Side-chain replacements in a minibinder against an ester cyclase

A phenylalanine on a strand near the N-terminus stood out in the modelled binding site of the target, an ester cyclase from a Chloroflexota bacterium. Every structure and outcome described here was computed, and no binding was measured.

Target sequence: MSPSPEFSRTSVEIASAYVAGISASDAGALRALRSDDFVLEFVHGDAFEDPPRSAREAELFWPRWFVAFPEMDLEVIRTIAADEVVVTQWIFTGTNSGPLESMFGVKRIEPTGNTVRLRGVTFLDIREGRIIKETTYFDVATLLIELGVRL

Starting sequence of the 66-residue minibinder: PRYVSLNDNASPEERRILRRSRRAVIRRYGLSGPYTSYFYRDRRDPDRYRVIFVFPDGPYVARYRR

Predicted starting complex, target first:
């Protein structure tokens, strides 16, 4: 066996590694790929306050998400890159077998056992090999409805 | 999940893949200093691996196919 590894620091490859970290439920890897001044933003309208999260607040988000959806799949449909911006179109499928802490305008949800299927688009702004901003547009209404939240 | 972390679970062969990948990234980019690695096997294609090496100047990512 003599294959050589393929290395890269391109914006596309950094974004791909971040998606792999999410797929592996690896909050440590996600942190290592983000800058210290990183910002996490979810765009779902003005129905409730959800201001951008600092790097420290983002460290709280991902482990909570992984607890709520320990069985999940993240399918990348399309990736578009332009200079220092990578856009990933995806479908998330996950089974809510753990509690979901308060987020997106709702209180903690006890495990429902329901499977959630969400479509979304994520913009990753990348500078010097690190992600400085993650902006996700997604169908929060479907998430909440499928978890039994009455809107 | 698609990717399985090997950081605590790598086989002897997988540890050799990691060491080879580390040496190659250091040589290609002239890296030095302390680092951390994140090593994954692709469950959809078990011959494929991913590694993130985090050096003081930032991350470097690799794919490997045996």
């Amino acid at each position: 066996m003599s294959p050589s590894p393929e290395f890269s620091r391109t914006s596309v490859e950094i974004a791909s590694a971040y998606v792999a970290g999410i797929s592996a439920s690896d909050a440590g890897a996600l942190r290592a790929l983000r800058s210290d001044d990183f910002v996490l933003e979810f765009v779902h309208g003005d129905a409730f306050e959800d201001p951008p999260r600092s790097a420290r607040e983002a460290e709280l988000f991902w482990p909570r998400w992984f607890v709520a959806f320990p069985e999940m799949d993240l399918e990348v449909i399309r990736t578009i890159a332009a200079d220092e911006v990578v856009v990933t179109q995806w479908i998330f499928t996950g089974t809510n077998s753990g509690p979901l802490e308060s987020m997106f305008g709702v209180k903690r949800i006890e495990p429902t056992g329901n499977t959630v299927r969400l479509r979304g688009v994520t913009f990753l702004d990348i500078r010097e090999g690190r992600i400085i901003k993650e902006t996700t547009y997604f169908d929060v209404a479907t998430l909440l409805i499928e978890l039994g939240v009455r809107l | 999940p698609r990717y399985v972390s090997l950081n605590d679970n790598a086989s002897p062969e997988e540890r050799r893949i990691l060491r080879r990948s580390r040496r190659a990234v250091i040589r290609r980019y002239g890296l030095s200093g302390p680092y951390t690695s994140y090593f994954y096997r692709d469950r959809r294609d078990p011959d494929r691996y991913r590694v993130i090496f985090v050096f003081p100047d930032g991350p470097y990512v690799a794919r490997y196919r045996r």

In the starting model, the binder's helix lay over target Pro5 and Phe7, while its fourth strand made backbone hydrogen bonds with target Glu6 and Ser8. Its other strands covered an alanine-rich, largely helical surface. A script made each variant from the baseline, the best design up to that point.

Y60D/A62V was computed to be strongly unfavorable. In the binder's fourth strand, Tyr60 had rested against target Arg9 and Ala62 against target Phe7. The variant could not be placed reliably on the target, so lost aromatic packing and crowding by valine both remained possible causes.

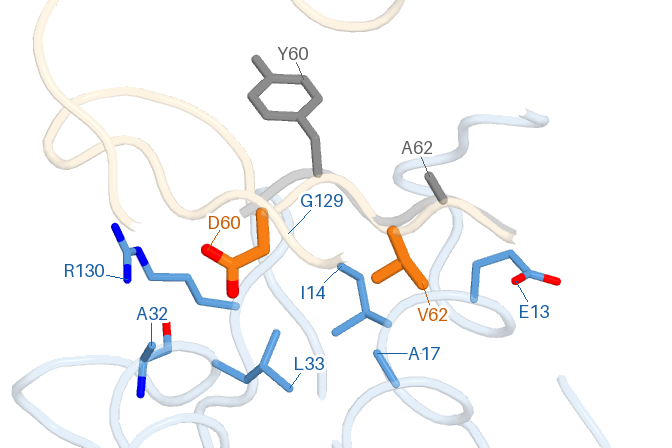
Y60D/A62V overlaid on the baseline pose near target Glu13, Ile14 and Leu33, with old side chains gray, new ones orange and target residues blue. These views use one predicted model apiece and draw its polar contacts as dashes; the description keeps to bonds found in a majority of the models.

A24L/R44S came out about neutral and was not kept. At binder helix position 24, leucine touched target Pro5 and Phe7 as alanine had, while loop position 44 made no lasting contact in either form. Small gains and losses in packing elsewhere brought no net benefit.

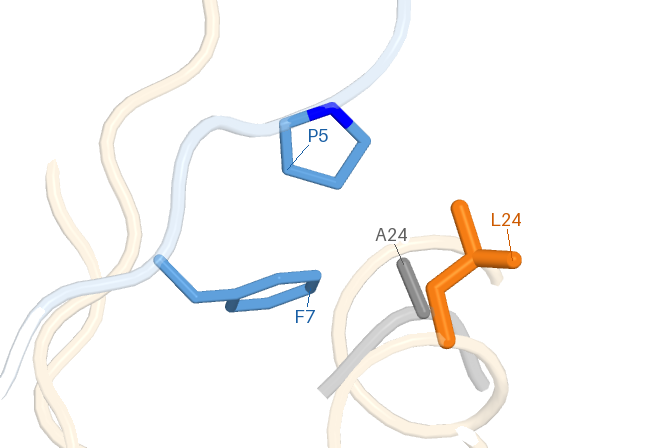
A24L beside target Pro5 and Phe7.

P1M/R50L was computed to be favorable and became the baseline. Binder Pro1 had only grazed target Ser23 and Met72, whereas the longer, flexible methionine packed against target Ala24 and Met72. In the third strand, Leu50 gave up arginine's hydrogen bond to target Ser16 and brushed target Ala20, while binder Arg63 picked up a bond to that serine. Added nonpolar packing may explain the gain, although neither replacement was tested alone.

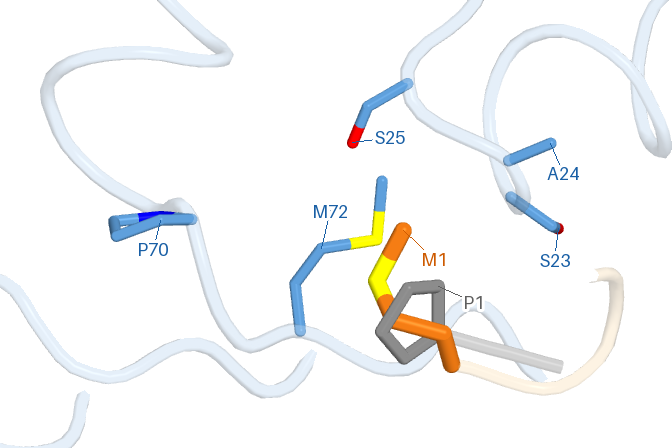
P1M near target Ser23, Ala24 and Met72.

The prediction for Y3N/R66Y was unfavorable. In the binder's first strand, Tyr3 had covered target Ala20; asparagine instead bonded to that residue's backbone and touched target Ser23. The binder's terminal position 66 stayed marginal, shifting from target Pro3 to Ser2. An aromatic ring may suit the alanine patch better than a small amide.

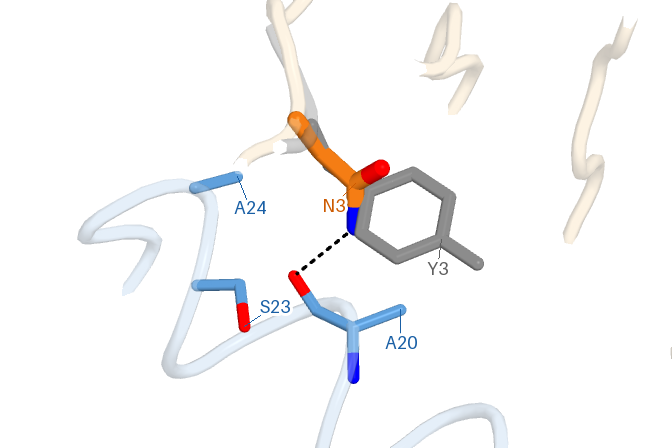
Y3N with target Ala20, Ser23 and Ala24.

M1W/V54I was also computed to be unfavorable. Binder Trp1 formed backbone hydrogen bonds to target Met72 and Asp73 but lost methionine's packing against target Ala24 and Met72. Third-strand Ile54 met target Ala32 as valine had, and binder Val61 left target Ala17. The new bonds may not have repaid the lost packing.

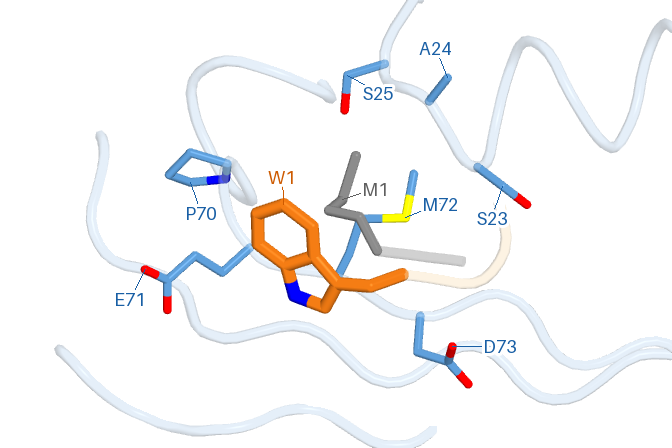
M1W near target Ala24, Met72 and Asp73.

For R28K/T36E, the computed effect was strongly unfavorable. Arg28 in the binder's helix had lain against target Phe7, while second-strand Thr36 had no persistent contact. No dependable complex was obtained, so the contacts could not explain the size of the decline.

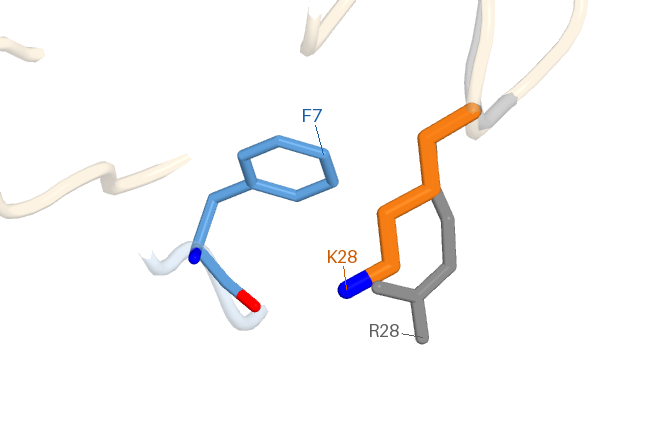
R28K superimposed on the baseline pose beside target Phe7.

Y29W/I52W/P59W was predicted to be highly unfavorable and gave no trustworthy placement. The binder's helical Tyr29 had touched target Phe7, its third-strand Ile52 had met target Ala17 and Leu33, and its loop residue Pro59 had nestled among target Ile14, Leu33, Gly129 and Arg130. Tryptophan was plausibly too bulky for at least one of these sites.

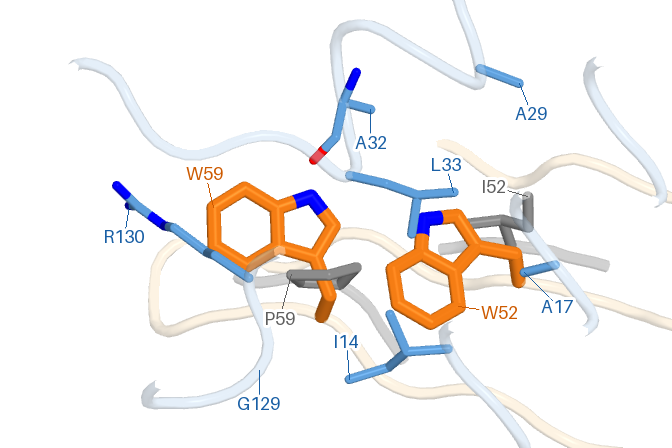
P59W and I52W with target Ile14, Ala17, Leu33 and Arg130.

P59E/Y60V likewise had a strongly unfavorable computed effect, leaving the binder's position uncertain. It removed both the binder's packed proline and the adjacent Tyr60, which had lain against target Arg9 and hydrogen-bonded to it. A charge beside target Ile14 and Leu33, a looser loop or the missing aromatic ring could each have contributed.

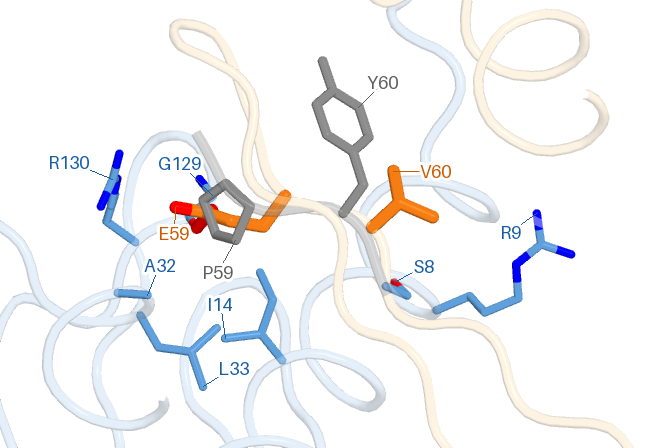
P59E/Y60V near target Arg9, Ile14 and Leu33.

R28K/P59Q was computed to be very unfavorable. The replacements altered the binder's helix where it met target Phe7 and its loop where it met target Arg9 and Leu33, and no reliable arrangement emerged. Glutamine is uncharged but still polar and flexible, so it may be a poor substitute for proline; its effect could not be separated from that of R28K.

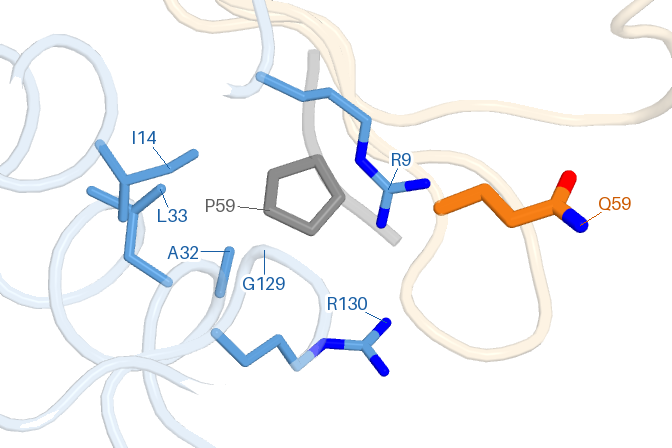
P59Q overlaid on the baseline pose near target Arg9, Ile14 and Leu33.

Y38W/I52T was strongly unfavorable in the calculation. In the binder's second strand, Trp38 still covered target Gly28, Ala29 and Ala32 but lacked tyrosine's hydrogen bond to the Gly28 backbone. Binder Thr52 scarcely reached target Ala17 and Leu33, against which isoleucine had packed, and binder Val54 lost target Ala32. The missing bond and the thinner hydrophobic contact were both plausible causes.

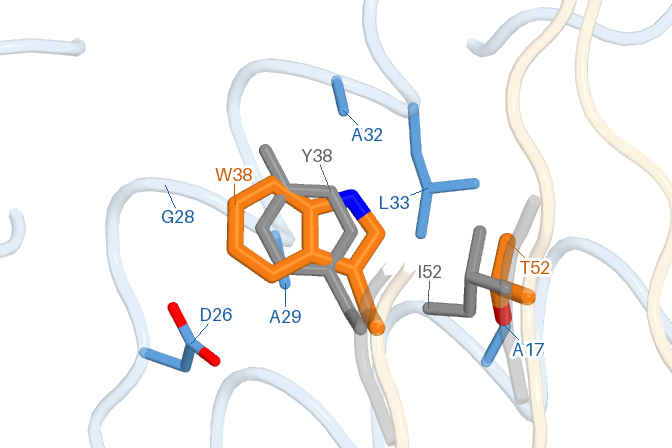
Y38W/I52T with target Ala17, Gly28, Ala32 and Leu33.

L50F/P59T/R63F was computed to be highly unfavorable, with no credible model of the complex. Besides changing the binder's lightly engaged Leu50 and packed Pro59, it removed fourth-strand Arg63, which had formed a salt bridge with target Glu13 and a hydrogen bond with target Ser16. A phenylalanine side chain can supply neither, but its share of the loss was unknown.

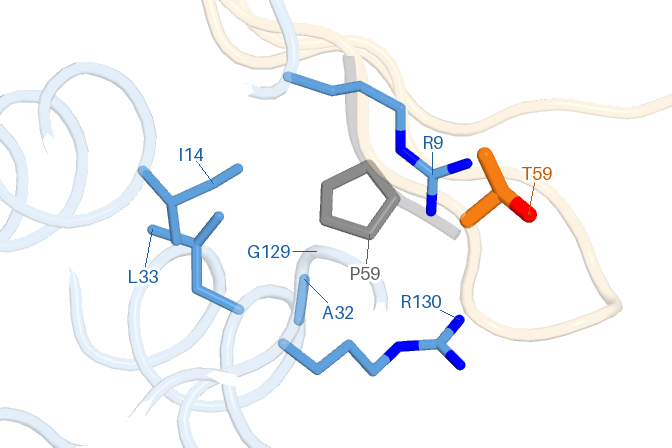
P59T superimposed on the baseline pose near target Ile14, Leu33 and Arg130.

The prediction for Y29F/L50K was strongly unfavorable. Binder Phe29 kept the helix contact with target Phe7, and Lys50 packed against target Ala20 and bonded to target Ser16. Meanwhile, binder Arg63 lost its bond to that serine, and binder Tyr40 lost target Gly21. A positive charge at position 50 may compete with Arg63, as the starting arginine perhaps did, but these modest shifts did not fully explain so large a decline.

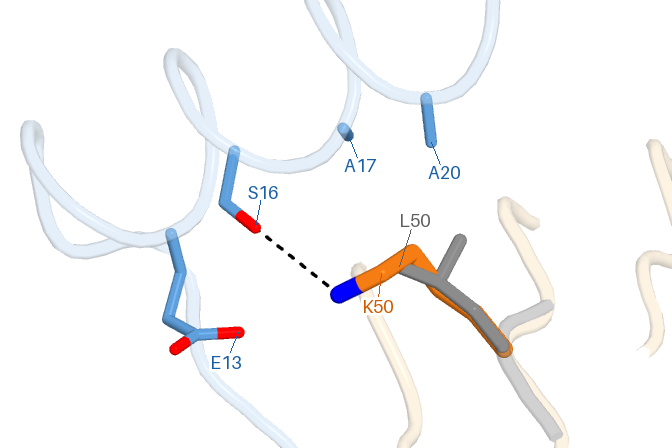
L50K beside target Glu13, Ser16, Ala17 and Ala20.

S21V/V25L was computed to be favorable and was carried forward. Both binder helix positions kept their partners, Val21 against target Pro5 and Leu25 against target Phe7, although binder Val54 lost target Ala32. Somewhat larger, more hydrophobic side chains probably fitted these nonpolar rings better, an inference that applied to the pair together.

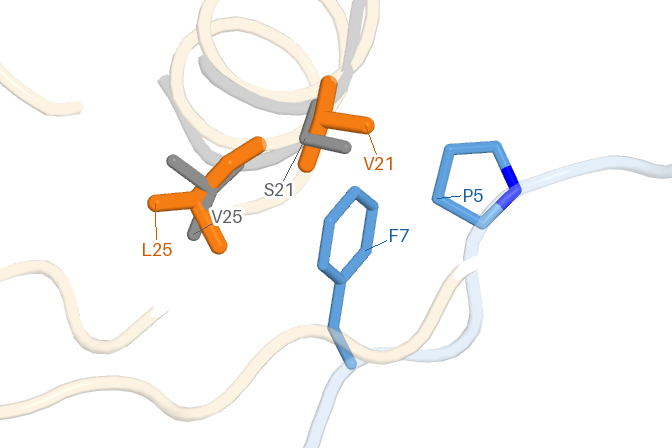
S21V/V25L with target Pro5 and Phe7.

Against this new baseline, A24R/R28K/P59L was predicted to be unfavorable. Binder Arg24 and Lys28 both stayed on target Phe7, and Arg24 also reached target Pro5 and bonded to the target Pro3 backbone. Binder Leu59 retained target Leu33 and Arg130 but not Ile14 or Gly129, and binder Asp57 lost its backbone bond to target Arg9. A poorer loop fit may have outweighed the added helix contacts.

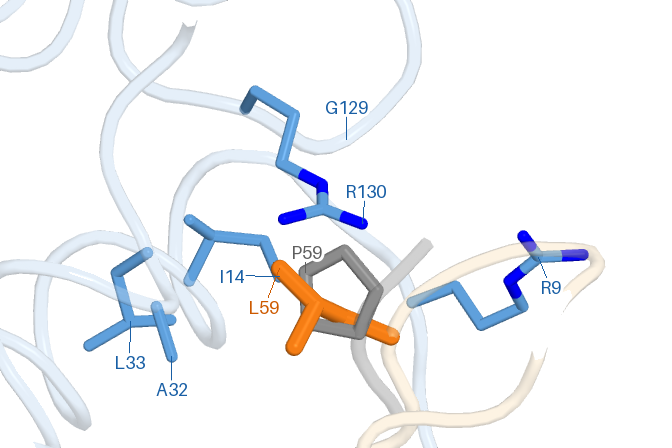
P59L among target Arg9, Ile14, Leu33, Gly129 and Arg130.

M1R/V21F gave an unfavorable computed result. Binder Arg1 kept a backbone bond with target Met72 but traded packing against target Ala24 and Met72 for contact with Ser23 and hydrogen bonds to Ser25 and the Pro70 backbone. Binder Phe21 reached target Phe7 as well as Pro5, while binder Ala24, Arg28 and Tyr29 all lost Phe7. The large ring may have displaced the rest of the helix.

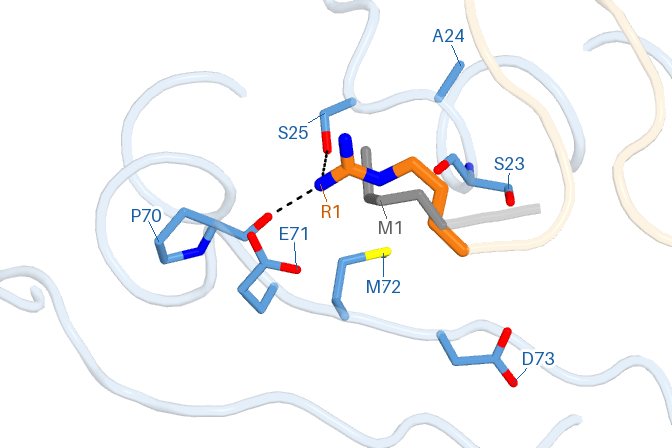
M1R near target Ser23, Ser25, Pro70 and Met72.

Y38A/L50F/R63A was computed to be unfavorable. Binder Ala38 lost the bond to target Gly28 and most of the surrounding packing. Binder Ala63 kept its backbone pairing with target Glu6 but not the side-chain links to target Glu13 and Ser16. Binder Phe50 spread over target Ser16, Ala17 and Ala20, which apparently did not compensate for the two truncations.

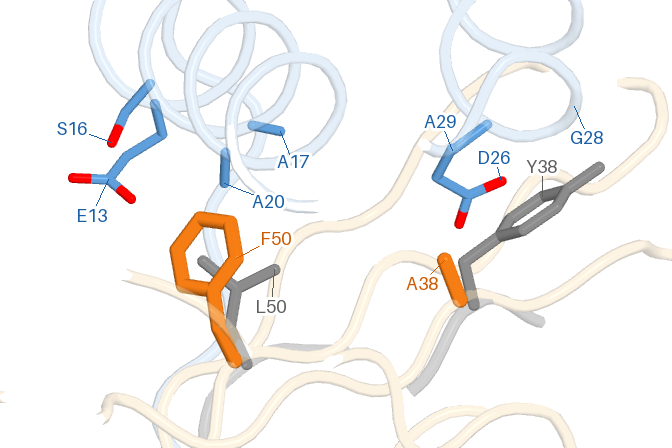
Y38A and L50F with target Ser16, Ala20, Gly28 and Ala29.

For M1L/L25Q, the prediction was again unfavorable. Binder Leu1 touched target Ser23, Ser25 and Met72 but lost Ala24 and the backbone bond to Met72, as binder Arg2 and Tyr3 paired with the target Ser23 backbone. Binder Gln25 stayed on target Phe7, where a polar amide probably fitted less well than leucine. Binder Pro59 also lost its bond to target Arg9.

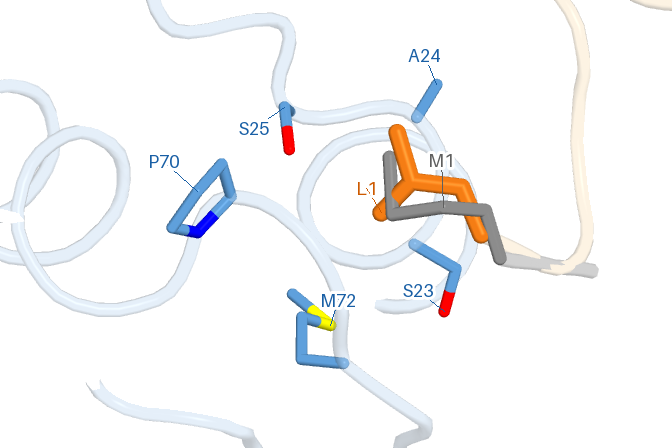
M1L beside target Ser23, Ala24, Ser25 and Met72.

S5N/T36E/Y60W was computed to be favorable and became the baseline. Binder Trp60 lay against target Arg9 without tyrosine's hydrogen bond, perhaps offering the cation a broader aromatic face. First-strand Asn5 only skimmed target Ala24 and Asp26, as Glu36 did target Arg31 and Ala32. Elsewhere, binder Asn7 bonded to target Asp26, the binder Gly58 backbone bonded to target Arg9, and binder Val21 reached target Phe7. No replacement could be credited alone, but T36E, earlier paired with R28K, was tolerated here.

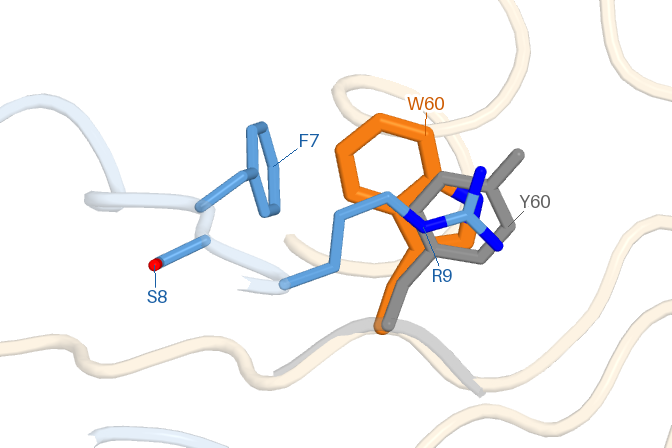
Y60W with target Phe7, Ser8 and Arg9.

R2I/L50A was predicted to be unfavorable. Position 2 in the binder's terminal loop remained at the fringe of target Ser23 and Asp73, while Ala50 lost leucine's slight contact with target Ala20. Binder Met1 no longer packed against target Ala24 and Met72, nor binder Tyr40 against target Gly21, suggesting that peripheral residues helped position their neighbors.

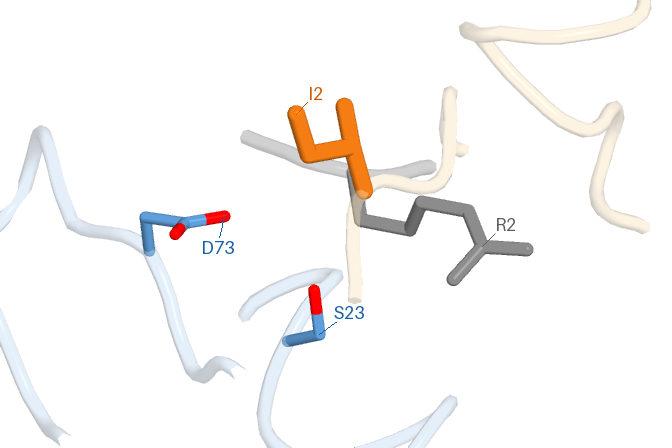
R2I near target Ser23 and Asp73.

The best design overall carried P1M/S5N/S21V/V25L/T36E/R50L/Y60W. It was computed to be far more favorable than the starting design, and its interface was predicted with confidence.

Final sequence: MRYVNLNDNASPEERRILRRVRRALIRRYGLSGPYESYFYRDRRDPDRYLVIFVFPDGPWVARYRR

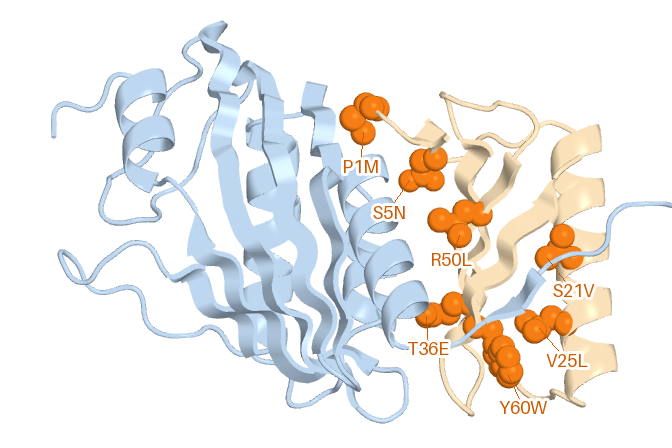
The final complex, with the target pale blue, the binder pale orange and side chains that differ from the start as orange spheres.

Taken together, the predictions favored a binder helix that covered target Pro5 and Phe7 with medium-sized aliphatic residues, Val21 and Leu25, supported by Ala24, Arg28 and Tyr29. They favored a fourth strand paired with the target backbone through Val61 and Arg63, with the arginine also engaging target Glu13 and Ser16. Around target Arg9, the preferred binder had acidic Asp57, Pro59 and an aromatic residue at position 60. Over the target's helical surface it used hydrophobic Ile52, aromatic Tyr3, and Tyr38 and Tyr40 for both packing and hydrogen bonds, with Met1 reaching target Met72 and leucine at position 50.

The predictions disfavored every variant that replaced binder Pro59, as well as those with a nonaromatic residue at position 60, a large ring at 21, a polar residue at 25 or 52, lysine at 28 or 50, or a substitute for Met1, Tyr3, Tyr38 or Arg63. Because replacements always came in groups, these preferences remained inferences. Several unfavorable variants gained hydrogen bonds while giving up nonpolar packing, a trade that the predictions advised against on this target.